Designing a minibinder for L-fucose mutarotase

How does a small protein grip a surface crowded with carboxylates? Such groups are comfortable in water, and a binder has to compensate for any water it displaces. This site on L-fucose mutarotase from Actinomycetes poses that problem, with acidic loops beside a short helix and a strand.

Target sequence: MLLGIDPLLTGELLSALDAMGHSDGICVADAHFPAARLGRRVLDLPGAGTPAVVRAVRSVLPLDDTDPLDLMQPADDGRLPVQDELVTAARLDPAEARMVERHAFYDLAARCFVVVRTGETRTYGNAIVRKGVVPAAREGA

Starting binder, 80 residues: NLDSDDGIRYQRVFRLLRRAADNGGRGVTDYKFNYRLRKLAELYRENRDDPELRRYMEERGRELDDIVRRYREAKRRRAQ

Here is the predicted structure of the unmutated complex.
Amino acid sequence: MLLGIDPLLTGELLSALDAMGHSDGICVADAHFPAARLGRRVLDLPGAGTPAVVRAVRSVLPLDDTDPLDLMQPADDGRLPVQDELVTAARLDPAEARMVERHAFYDLAARCFVVVRTGETRTYGNAIVRKGVVPAAREGA
Amino acid sequence: NLDSDDGIRYQRVFRLLRRAADNGGRGVTDYKFNYRLRKLAELYRENRDDPELRRYMEERGRELDDIVRRYREAKRRRAQ
């Protein structure tokens, strides 16, 4: 436990987030996602849901200016409540999330720096969050 | 101001629309494409007091028209 740091940000997760380069992704995977098969590096947070993990990551990770958030497109073109929660957790507008077809999402996740395997039981609860550059300090921004 | 929250949002959403057209509409639904178009229109209206940002958006008008045309042509072709 560190003061000012979300408890979900374990030392191993913080180490991974710090090591990520610009545009590298972290896949925050629901319990249905084939994380063990696809992930290069898999971290376990079985007691957390994906929105809570995204919120924790977002508290320390700058987001990519191009593709900050990818979500898995549901079969029926709708957006599910868990996905609304993921957008909110990332502090983005729904218009800023890219919806990615399931198999393309698997391909993107396989290229992520790390996959976090969570206890999220809602289907389509997956997200890829991409690291940006730390913005320069700005007065009045 | 291009560095404002709305400037950054406009640029992101615009890139998503361009990518959809460039990719022949693959991986994006008409609903999502149209939602993003409406978001750009909202950002334009909400920022009338930011002449730098509005000029930036206006300079992209011809490209946006081309994006919409290309997306819709590709979607029609795929529906046939």

The binder meets the site with two helices and a loop. Each candidate makes one or two swaps in the incumbent, the best design so far. All structures and binding effects here are computed predictions, not laboratory measurements.

In the binder's first helix, Arg9 and Arg12 both form salt bridges with target Glu96, and Arg12 also touches target Pro68 and hydrogen-bonds to the Asp65 backbone. What does swapping Arg9 to Ala and Arg12 to Tyr do to binding?

Prediction: It impairs binding. The candidate has no reliable placement on the target. Losing both positive partners of Glu96 is a plausible cause, though the two effects cannot be separated.

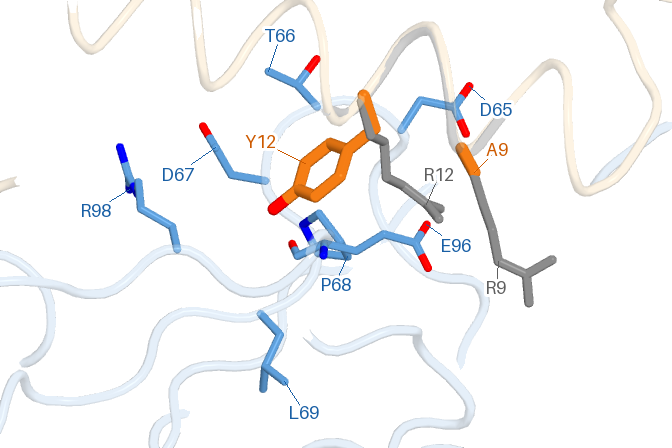
Arg9 to Ala and Arg12 to Tyr, with old side chains gray, new ones orange, and target residues including Asp65, Pro68 and Glu96 blue. Only one of the repeated predictions is pictured each time, with dashes for its possible hydrogen bonds; the text goes by what most predictions agree on, which may be fewer bonds.

Binder Asp3 sits in a loop and makes no lasting target contact. How does Asp3 to Gly stack up against the incumbent?

Prediction: Behind it. The binding arrangement becomes uncertain, which the contacts do not explain.

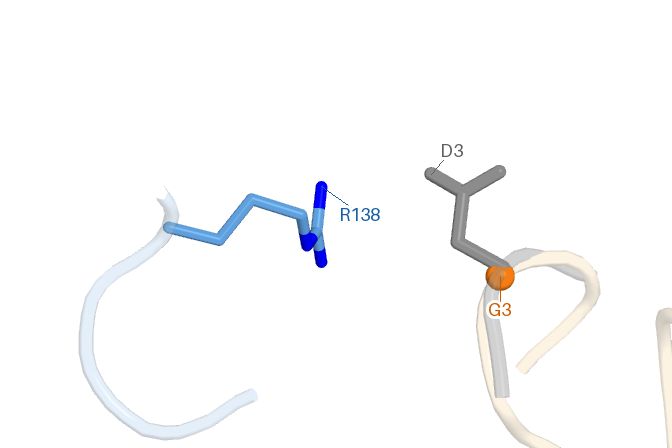
Asp3 to Gly, with target Arg138.

Binder Leu16, in the first helix, rests against target Glu96 and Arg98, while binder Arg36, in the second, hydrogen-bonds to the backbone of target Ala97. Would Leu16 to Asp with Arg36 to Met be worth keeping?

Prediction: No, binding declines. No clear complex emerges. Aspartate may repel Glu96, and methionine cannot donate arginine's hydrogen bond, so either swap could be responsible.

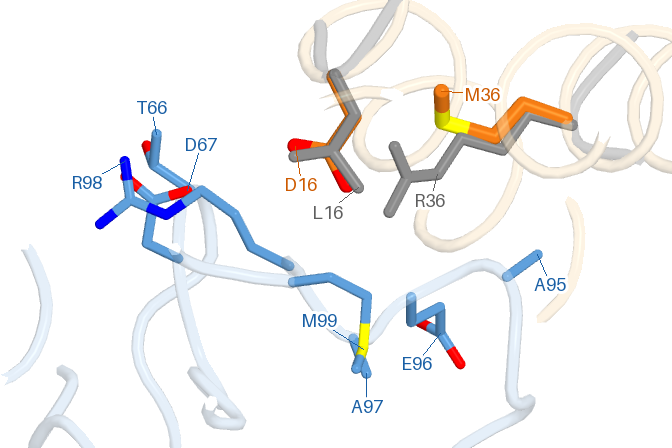
Leu16 to Asp and Arg36 to Met, with target Glu96, Ala97 and Arg98.

Tyr35, in the binder's second helix, lies against target Pro94 and Ala95. Does the Tyr35 to Ile candidate bind more tightly than the incumbent?

Prediction: Yes, far more tightly, and it becomes the incumbent. Isoleucine touches only Pro94, while binder Arg9 gains contact with target Asp93 and binder Arg12 with target Asp65. The smaller side chain may let this version of the binder settle differently.

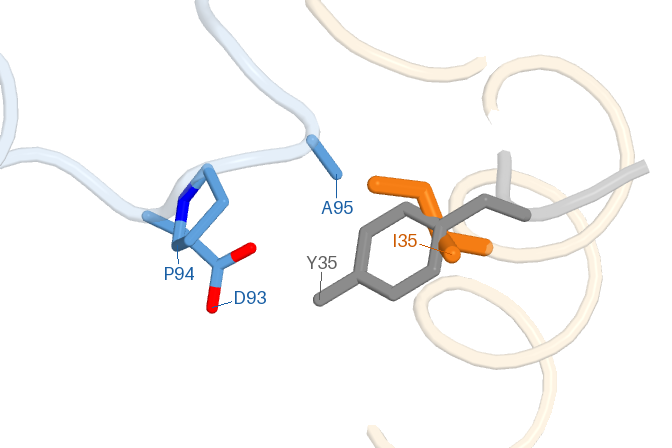
Tyr35 to Ile, with target Asp93, Pro94 and Ala95.

Binder Arg9 now touches target Asp93 and pairs with Glu96. What does Arg9 to Lys do to binding?

Prediction: It enhances binding, and the swap is kept. Lysine rests on Glu96 without the salt bridge, and binder Ile8 gains contact with target Asp65. That bridge seems dispensable, and a slimmer cation may fit better.

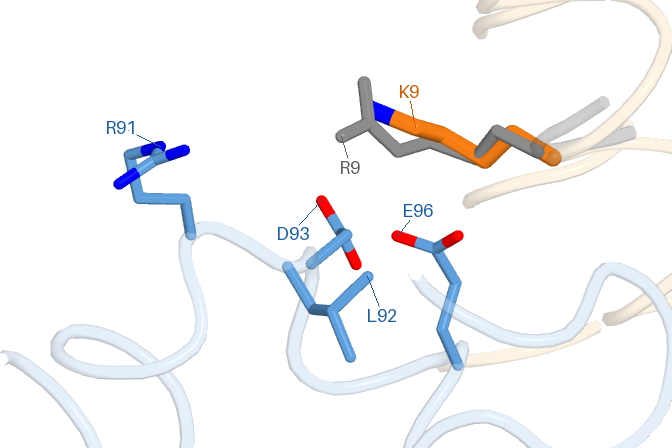
Arg9 to Lys, with target Asp93 and Glu96.

Binder Leu16 still leans on target Glu96 and Arg98. How does Leu16 to Gln compare with the incumbent?

Prediction: Far behind it. The candidate finds no dependable position. Leucine probably suits the hydrocarbon stems of those charged residues better than a polar amide does.

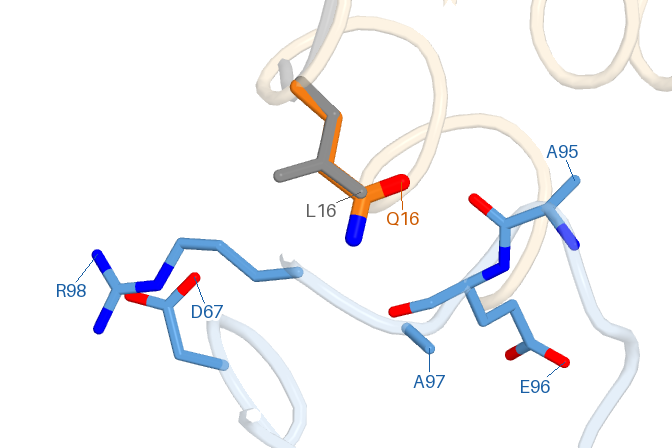
Leu16 to Gln, with target Glu96 and Arg98.

Binder Arg12 hydrogen-bonds to the target backbone at Asp64 and Asp65, touches Pro68 and forms a salt bridge with Glu96. Would Arg12 to Ile be worth keeping?

Prediction: No, binding declines sharply. The complex is no longer well defined, probably because isoleucine has none of arginine's reach, charge or side-chain hydrogen bonds.

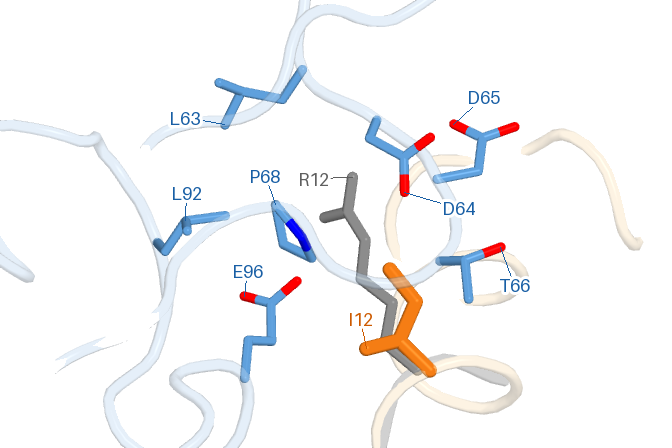
Arg12 to Ile, with target Asp64, Asp65, Pro68 and Glu96.

Gln11, in the binder's first helix, has no consistent target partner. Does Gln11 to Met make binding tighter?

Prediction: No, it is about as tight, and the incumbent stays. Methionine finds no regular partner either, which likely explains the indifference.

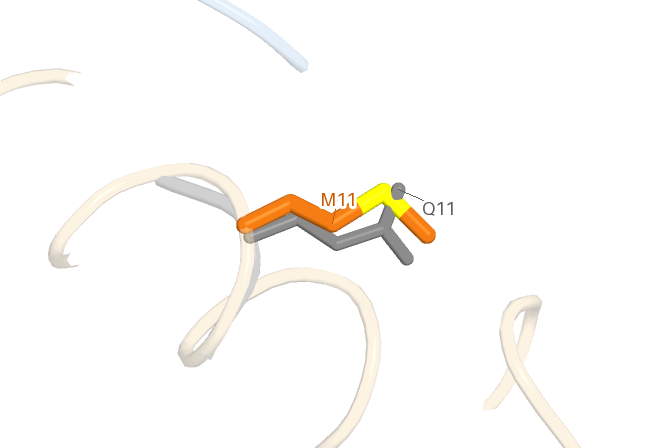
Gln11 to Met, with no target residue near enough to draw.

Ile8, in the same binder helix, touches target Asp65. What does Ile8 to Arg do to binding?

Prediction: It impairs binding. Arginine forms a salt bridge with Asp65 in place of the packing contact. Perhaps the ion pair does not repay the cost of shedding water and ordering a flexible side chain.

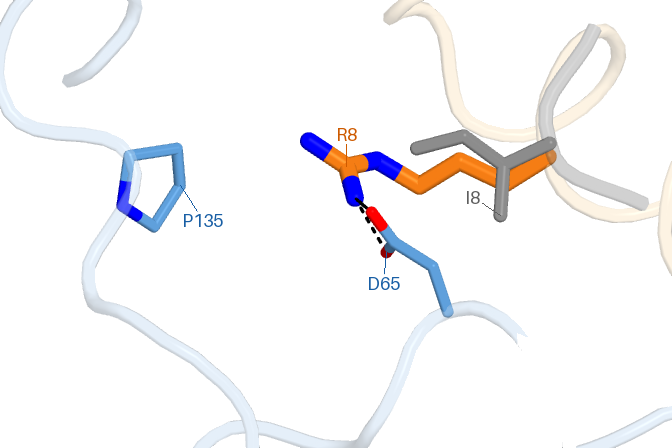
Ile8 to Arg, with target Asp65 and Pro135.

Thr29, in the loop between the binder's helices, sits against target Asp77. How does Thr29 to Asp stack up against the incumbent?

Prediction: Far behind it. No convincing bound arrangement appears, plausibly because the neighboring carboxylates repel each other.

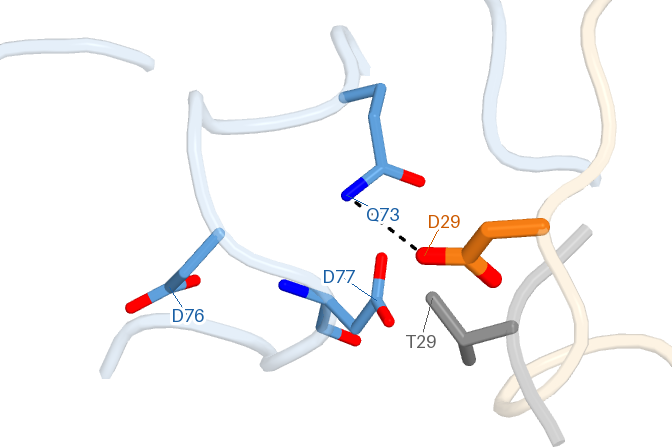
Thr29 to Asp, with target Gln73, Asp76 and Asp77.

In the binder's second helix, Lys32 touches target Met99 and hydrogen-bonds to the backbone of target Pro94, a residue that binder Ile35 also contacts. Would Lys32 to Leu with Ile35 to Tyr be worth keeping?

Prediction: Yes, binding improves, and both swaps carry forward. Leucine only grazes Met99, while the restored tyrosine covers target Pro94 and Ala95 and now hydrogen-bonds to Asp93. Binder Arg36 comes near target Arg79, a like charge. Neither swap can take sole credit, but tyrosine's return suggests that the preference at position 35 depends on the surrounding residues.

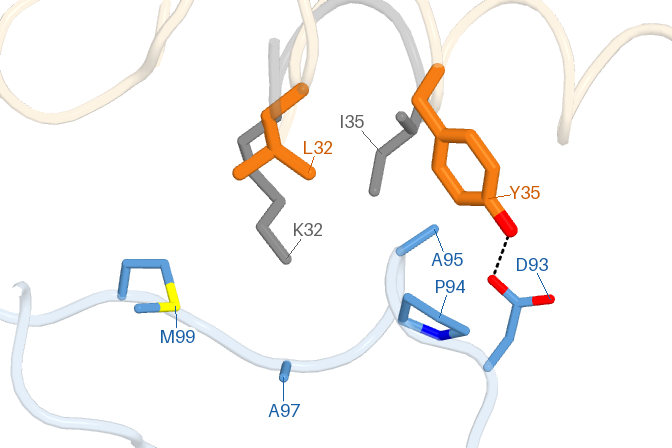
Lys32 to Leu and Ile35 to Tyr, with target Asp93, Pro94, Ala95 and Met99.

Binder Thr29 remains against target Asp77. Does the Thr29 to Tyr candidate bind more tightly than the incumbent?

Prediction: No, far less tightly. Tyrosine touches target Gln73, Asp76, Asp77 and Gly78, and hydrogen-bonds to Gln73 and the Pro74 backbone. Binder Arg36 also loses its proximity to target Arg79. These changes look favorable and leave the loss unexplained.

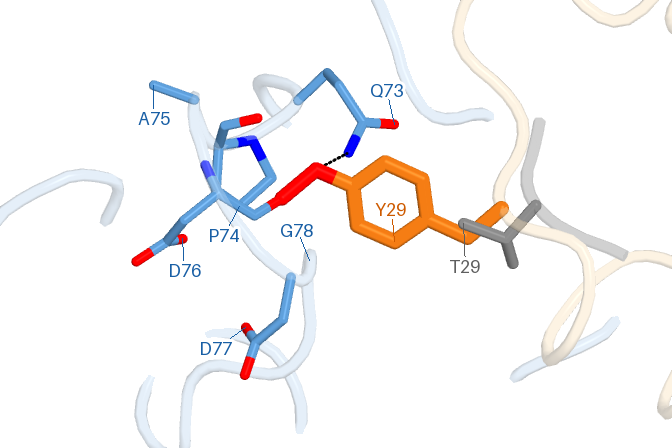
Thr29 to Tyr, with target Gln73 through Gly78.

Lys39, in the binder's second helix, touches target Ala95 and forms a salt bridge with Asp93. What does Lys39 to Asp do to binding?

Prediction: It severely impairs binding. The binder cannot be placed with confidence. Reversing the charge probably turns attraction to Asp93 into repulsion.

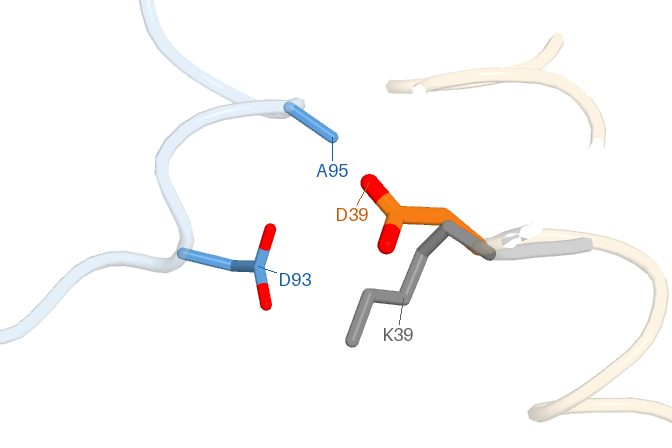
Lys39 to Asp, with target Asp93 and Ala95.

Binder Tyr35 hydrogen-bonds to target Asp93 and covers Pro94 and Ala95. How does Tyr35 to Asn compare with the incumbent?

Prediction: Far behind it. Asparagine keeps no stable target contact, and binder Arg36 is no longer near target Arg79. Asparagine seems too small and polar to pack against Pro94 as tyrosine and isoleucine do.

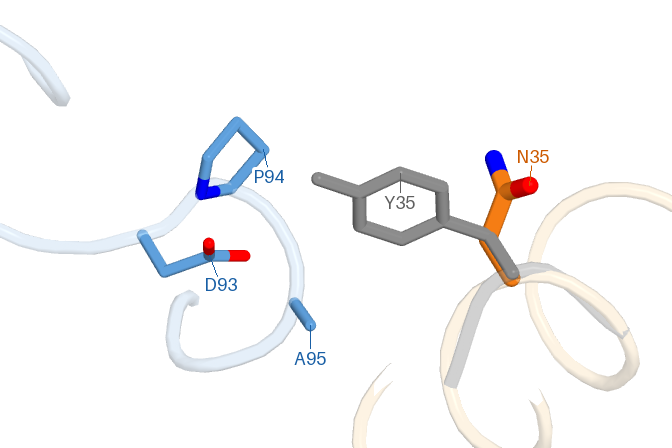
Tyr35 to Asn, with target Asp93, Pro94 and Ala95.

Binder Arg12 links target Glu96 to the backbone of Asp64 and Asp65, and binder Arg15, one turn along, touches target Thr66. Would Arg12 to Met with Arg15 to Asn be worth keeping?

Prediction: No, binding declines steeply. The bound position becomes unclear. Losing Arg12's polar network may be enough, as the isoleucine candidate suggests, but Arg15's share is unknown.

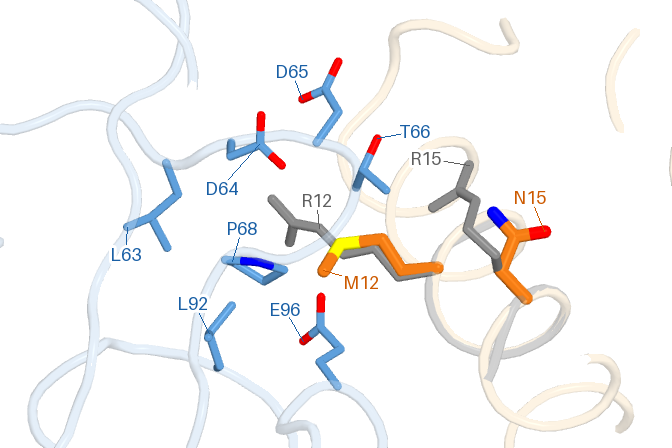
Arg12 to Met and Arg15 to Asn, with target Asp64, Asp65, Thr66 and Glu96.

Binder Leu16 continues to lie against target Glu96 and Arg98. Does the Leu16 to Phe candidate bind more tightly than the incumbent?

Prediction: No, much less tightly. No trustworthy complex results. Since glutamine also fares badly, this spot probably selects for shape as well as nonpolar character, and a rigid ring may be too bulky.

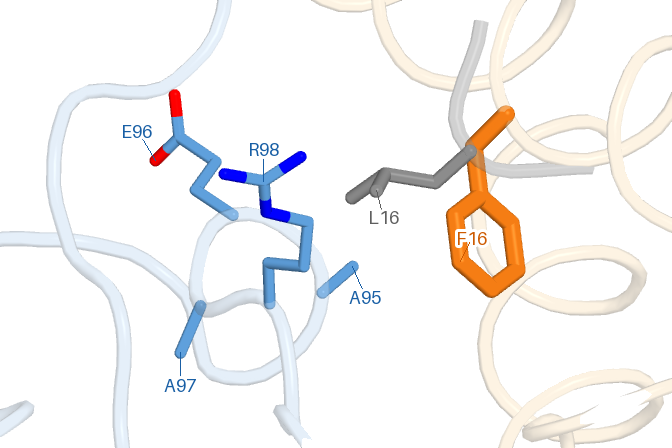
Leu16 to Phe, with target Ala95 through Arg98.

The best design overall comes from the candidate pairing Lys32 to Leu with Ile35 to Tyr. With tyrosine restored, its net swaps are just Arg9 to Lys and Lys32 to Leu. It is predicted to bind far better than the start, through a confidently modelled interface.

Final binder: NLDSDDGIKYQRVFRLLRRAADNGGRGVTDYLFNYRLRKLAELYRENRDDPELRRYMEERGRELDDIVRRYREAKRRRAQ

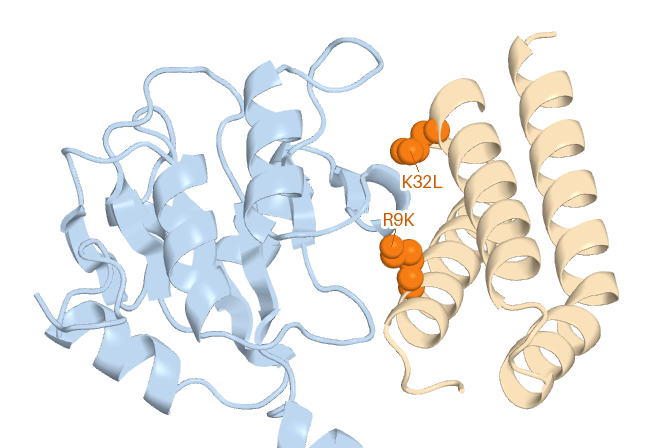
The final complex, with the target pale blue, the binder pale orange, and binder Lys9 and Leu32 as orange spheres.

So what does this target want? The predictions favor positive charge in particular places. Binder Arg12 ties the target's Asp64 and Asp65 backbone to Glu96, and binder Lys39 pairs with target Asp93. At binder position 9, lysine is preferred to arginine. Binder Arg19 pairs with target Asp67 and binder Arg36 bonds to the target backbone, though neither is tested alone.

Alongside those charges, the predictions favor well-fitted packing: leucine at binder position 16 against target Glu96 and Arg98, and tyrosine or isoleucine at 35, depending on context, against target Pro94. They also favor keeping the binder's Ile8, Thr29 and, for unclear reasons, Asp3. They argue against acids at binder positions 29 and 39, a nonpolar residue at 12, amides at 16 and 35, and aromatic rings at 16 and 29. An extra salt bridge or hydrogen bond does not by itself ensure better predicted binding.